The binder covered a largely helical patch on the NifU N-terminal domain-containing protein of Rathayibacter, a hydrophobic surface bordered by a glutamate and an arginine. All structures and binding effects described here were computed, not measured in a laboratory.

Target sequence: MGRRDRVPGEVMLGRAELMTLTCGDRLELRVARDGEGRLRITWSGRGCELSRGSASLLTAELDGLSASEMAQRSDRFLAAMGRRETSLPGAETFLLVVAANPVRSVCATLAWRALGQALSGAGLGSPG

Starting minibinder, 63 residues: SVEGVIREARRVVDDNAHKMTRAAVDLARIFIRLLEEQAKGGEKREARRLALEVITAIKDHVN

The binder's second helix ran across target Leu57, Gly53, Leu50 and Leu95, making polar contacts with target Glu49 and Arg104. Its third helix lay along target Ala91, Thr93 and Val97, and both helices met target Phe94. Each step was compared with the parent, the best design up to that point.

## Step 1: Val54 to Glu

Mutating Val54 to Glu, in the binder's third helix, was predicted to weaken binding greatly. The valine had only grazed target Val97, yet the variant could not be placed with confidence. A carboxylate was probably costly so close to a hydrophobic surface.

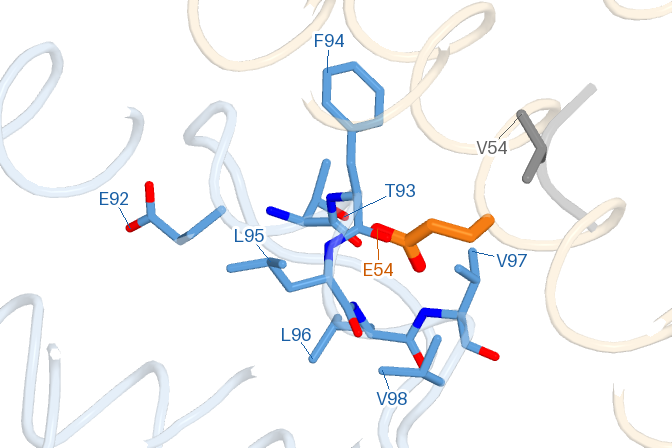
Val54 to Glu, overlaid on the parent's pose near target Phe94 and Val97, with the old side chain gray, the new one orange and target residues blue. Dashes in these pictures mark polar contacts in a single prediction; only those that persist from model to model count as bonds in the text.

## Step 2: Leu27 to Phe

Leu27 to Phe, in the binder's second helix, was predicted to improve binding, and this variant became the parent. Leucine had rested against target Gly53 and Leu95; the ring reached target Leu50, Leu57, Phe94 and Leu95. That wider coverage apparently outweighed binder Phe31 losing touch with target Leu50, Phe94 and Leu95.

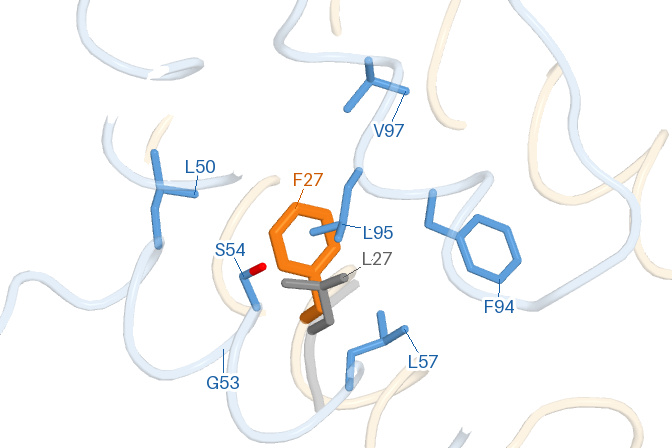
Leu27 to Phe, among target Leu50, Leu57, Phe94 and Leu95.

## Step 3: Ala57 to Leu

On the binder's third helix, Ala57 to Leu was predicted to be harmful. Both side chains lay against target Phe94, so the extra bulk found no new partner, but the contacts did not explain the loss.

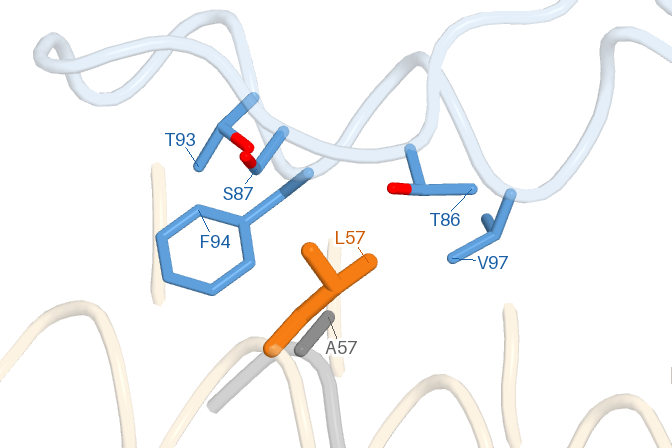
Ala57 to Leu, beside target Thr93, Phe94 and Val97.

## Step 4: Phe27 to Leu, Leu34 to Gln, Ala57 to Leu

Together, binder Phe27 to Leu, Leu34 to Gln and Ala57 to Leu were predicted to impair binding severely. Binder Leu27 returned to target Gly53 and Leu95. Further along that helix, position 34 exchanged packing against target Leu50 for glancing contacts with target Glu49, Leu50 and Arg104, while binder Leu57 stayed on target Phe94. The damage could not be assigned to one mutation.

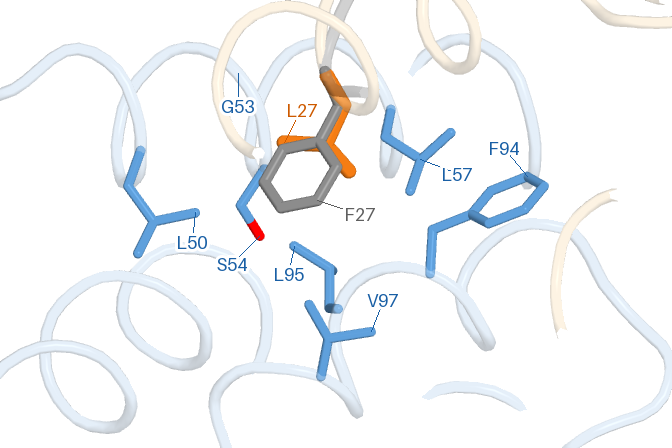
Phe27 to Leu, with target Gly53, Leu57, Phe94 and Leu95.

## Step 5: Ala23 to Leu

Binding was predicted to weaken sharply with Ala23 to Leu, early in the binder's second helix. The alanine had sat lightly against target Ser56, Leu57 and Ala60, and with leucine no reliable arrangement emerged. There was probably little room beyond a methyl group.

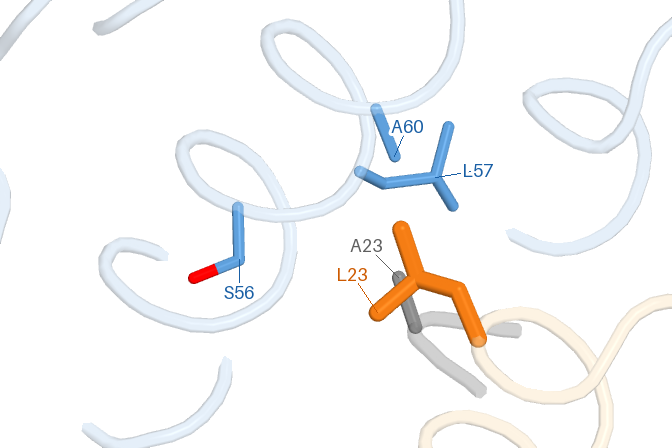
Ala23 to Leu, facing target Ser56, Leu57 and Ala60.

## Step 6: Arg33 to Ala

Trimming Arg33 to Ala on the binder's second helix was predicted to be very harmful. The arginine had formed a salt bridge with target Glu49, whereas alanine made no lasting contact, suggesting that this charge pair was an anchor.

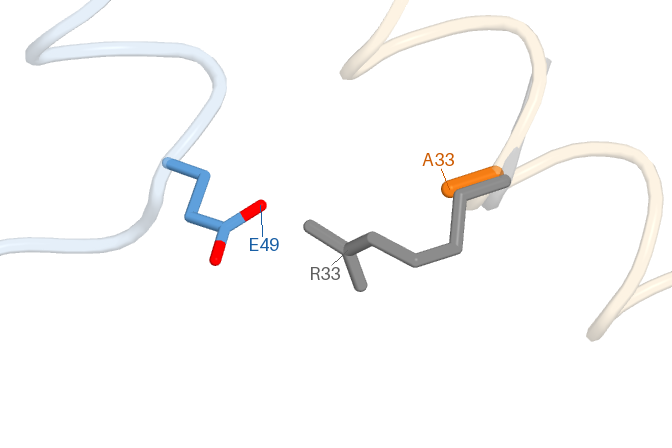
Arg33 to Ala, opposite target Glu49.

## Step 7: Arg33 to Met

Binder Arg33 to Met was predicted to impair binding greatly. Methionine kept much of arginine's length but had no charge to offer target Glu49, and the binder's placement became uncertain. Length alone seemed insufficient.

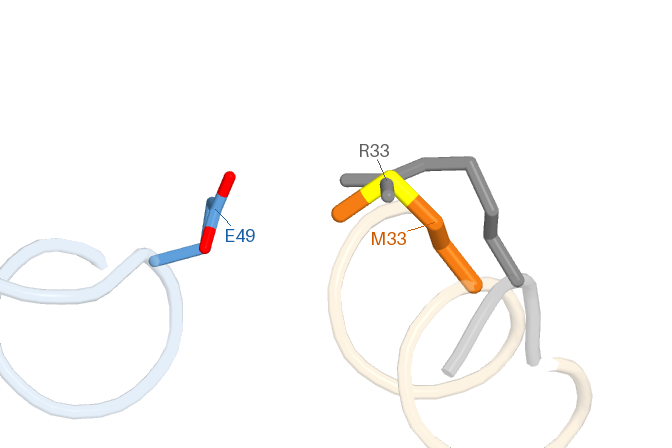
Arg33 to Met, with target Glu49.

## Step 8: Gln38 to Glu

Gln38 to Glu, late in the binder's second helix, was predicted to weaken binding substantially. A hydrogen bond to target Arg104 became a salt bridge, which looked favorable and left the result unexplained. Possibly the pairing did not repay the cost of stripping water from the carboxylate.

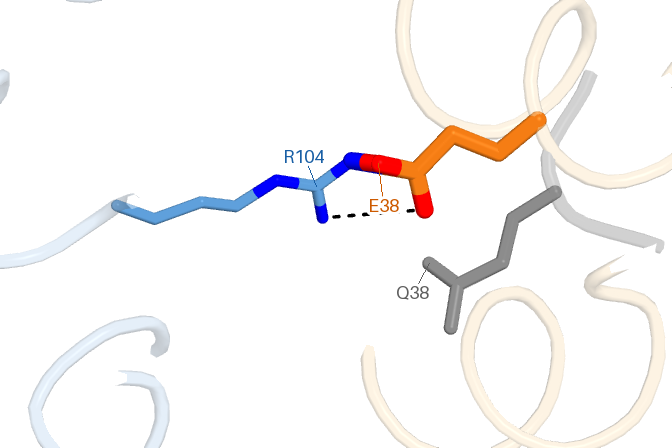
Gln38 to Glu, next to target Arg104.

## Step 9: Gln38 to Tyr

Changing binder Gln38 to Tyr was predicted to be strongly harmful. Tyrosine kept a hydrogen bond to target Arg104 and also leaned against it. Binder Phe31, Glu43 and Leu50 gained contacts with target Leu50, Arg104 and Val97, respectively. Nothing in these added contacts accounted for the loss.

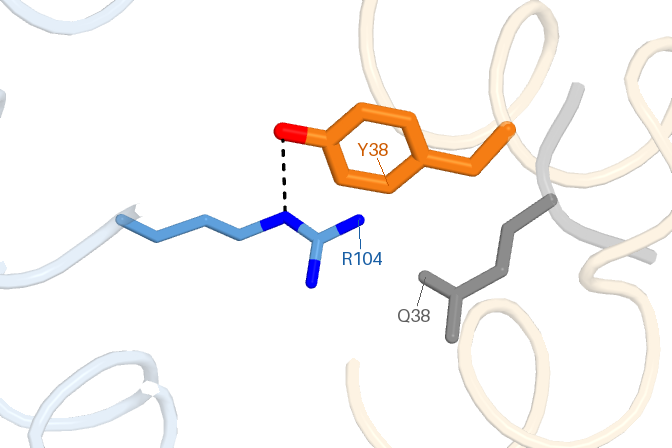
Gln38 to Tyr, alongside target Arg104.

## Step 10: Leu34 to Phe

Binder Leu34 to Phe was predicted to impair binding badly. The ring kept target Leu50 and added target Glu49 and Arg104. Some contacts formed elsewhere, but binder Ala24, Phe27 and Ile30 lost target Phe94, Leu50 and Glu49, respectively, as though the bulk had unseated the second helix.

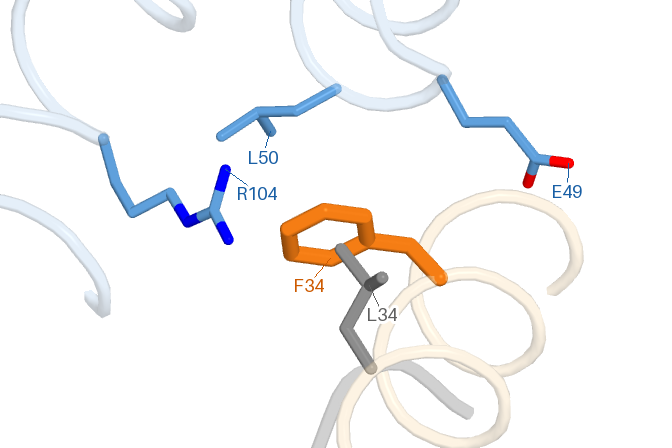
Leu34 to Phe, near target Glu49, Leu50 and Arg104.

## Step 11: Leu50 to Phe

In the binder's third helix, Leu50 to Phe was predicted to weaken binding greatly. Leucine had skimmed target Val97 and Arg104, while the ring settled against target Ala100 instead. It may have fitted this edge poorly, though the contacts gave no clear cause.

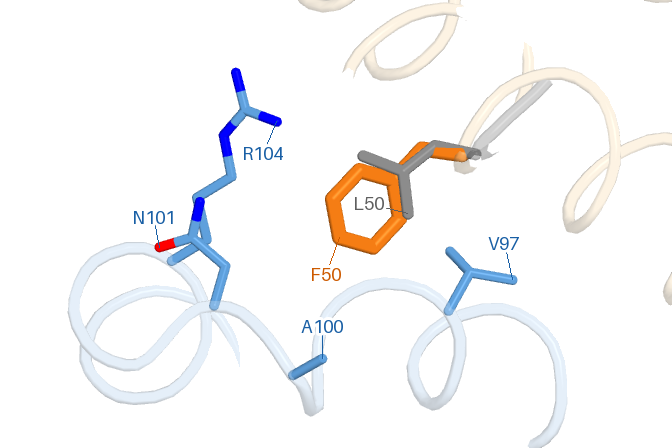
Binder Leu50 to Phe, with target Val97, Ala100 and Arg104.

## Step 12: Met20 to Arg

Met20 to Arg, in the loop before the binder's second helix, was predicted to be severely harmful. Methionine had lain against target Phe94, and the variant had no convincing docked position. A charged group was presumably a poor replacement for a flexible, nonpolar cover over that ring.

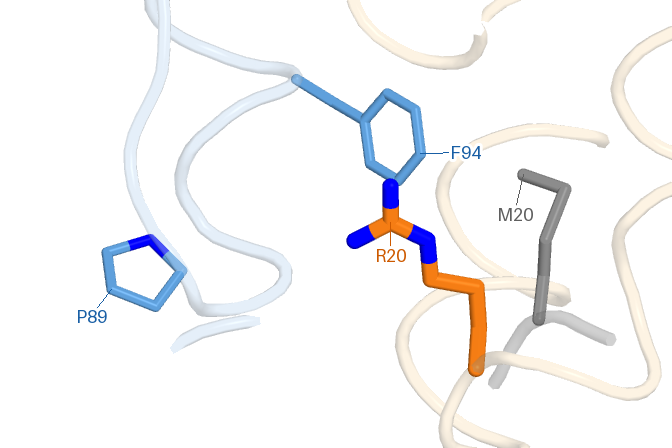
Met20 to Arg, near target Pro89 and Phe94.

## Step 13: Phe27 to Leu, Leu34 to Gln, Val54 to Leu

The binder combination of Phe27 to Leu, Leu34 to Gln and Val54 to Leu was predicted to strengthen binding, and all three were carried forward. Binder Leu27 again met target Gly53 and Leu95, and binder Gln34 lightly touched target Glu49, Leu50 and Arg104. Binder Leu54 brushed target Val97, where the parent's valine had made no consistent contact. Binder Ala23 gained target Ser56, and binder Phe31 recovered target Leu50 and Phe94.

Step 4 shared the first two mutations, so in this background leucine was better placed at binder position 54 than at 57. Val54 to Leu was never tested alone, however.

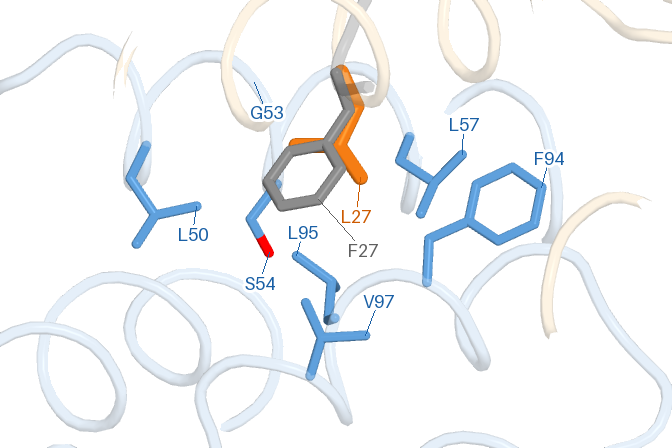
Phe27 to Leu, amid target Leu50, Gly53, Phe94 and Leu95.

## Step 14: Ala24 to Gly

Ala24 to Gly, in the binder's second helix, was predicted to impair binding heavily. Packing against target Phe94 dwindled to faint contacts with it and target Leu57, and binder Ala57 also lost that ring. Both the missing methyl group and glycine's tendency to loosen helices may have contributed.

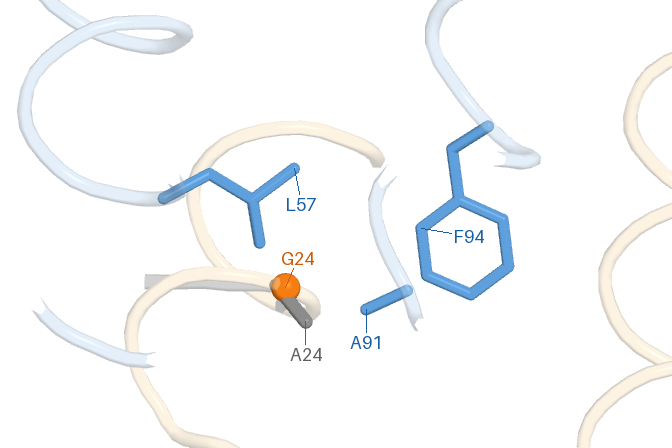
Ala24 to Gly, beside target Leu57, Ala91 and Phe94.

## Step 15: Phe31 to Leu

Midway along the binder's second helix, Phe31 to Leu was predicted to be helpful and was kept. Leucine retained target Phe94 and Leu95, gave up target Leu50 and Val98, and added target Val97. Binder Leu27, Ala28 and Gln34 gained packing against target Leu57, Phe94 and Leu50, respectively, although binder Ala24 lost target Phe94 and binder His61 lost target Gly90. The smaller side chain perhaps let its neighbors settle closer.

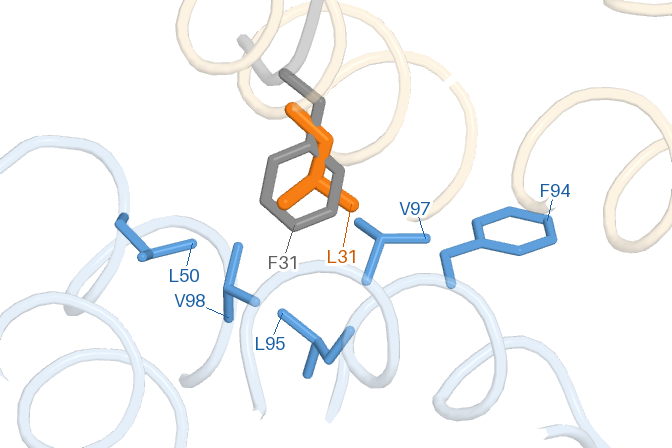
Phe31 to Leu, among target Leu50, Phe94, Leu95, Val97 and Val98.

## Step 16: Asp15 to Asn, Asp26 to Asn, Ala57 to Lys

Binder Asp15 to Asn, Asp26 to Asn and Ala57 to Lys were together predicted to be harmless but of no clear benefit, so the parent stayed. Positions 15 and 26, in the binder's first and second helices, made no persistent target contact before or after. The lysine kept target Phe94, added target Thr93 and Val97, and hydrogen-bonded to the backbone of target Thr86. The mutations may have been individually neutral or may have offset one another.

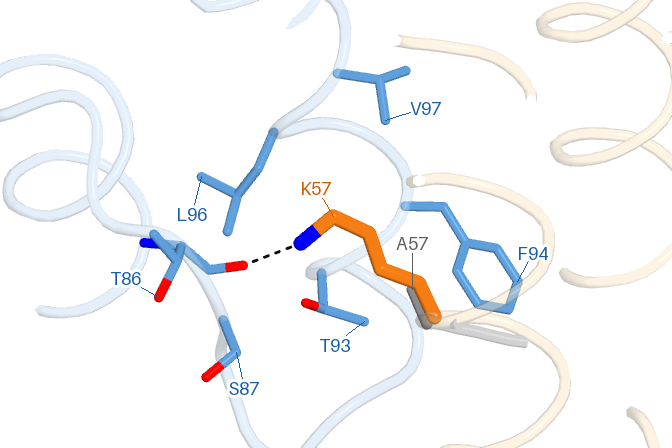
Ala57 to Lys, with target Thr86, Thr93, Phe94 and Val97.

## What the target wants from a binder

The best design came from step 15 and was predicted to bind far better than the start, from which it differed by Phe31 to Leu, Leu34 to Gln and Val54 to Leu.

Final sequence: SVEGVIREARRVVDDNAHKMTRAAVDLARILIRQLEEQAKGGEKREARRLALELITAIKDHVN

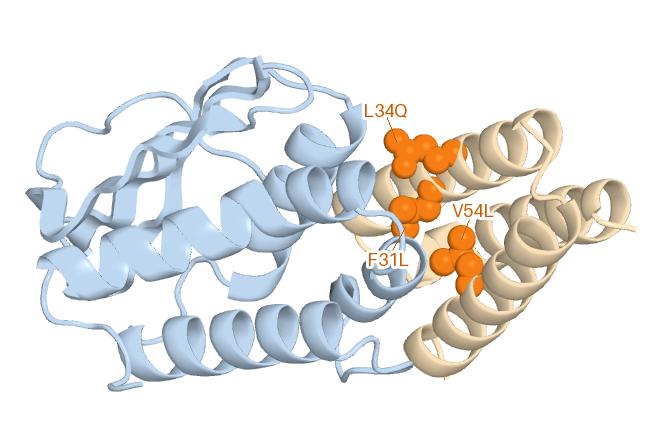
The final complex, with the target pale blue, the binder pale orange and side chains that differ from the start as orange spheres.

The predictions favored a mostly nonpolar enclosure for target Phe94, built from binder Met20, Ala28, Leu31, Leu54, Ala57, Ile58 and His61. Beside it, binder Leu27 covered target Gly53, Leu57 and Leu95, and binder Leu50 met target Val97. At the margins they favored binder Arg33 paired with target Glu49, and neutral glutamines at binder positions 34 and 38 against target Arg104, although Gln34 was only tested in combination.

Fit seemed to matter more than bulk. Alanine was preferred to leucine at binder positions 23 and 57, and to glycine at 24. Phenylalanine helped at 27 in the starting background, but the best design had leucine at both 27 and 31. The binder changes to avoid, by these predictions, were arginine at 20, glutamate at 38 or 54, aromatic rings at 34, 38 or 50, and loss of the positive charge at 33.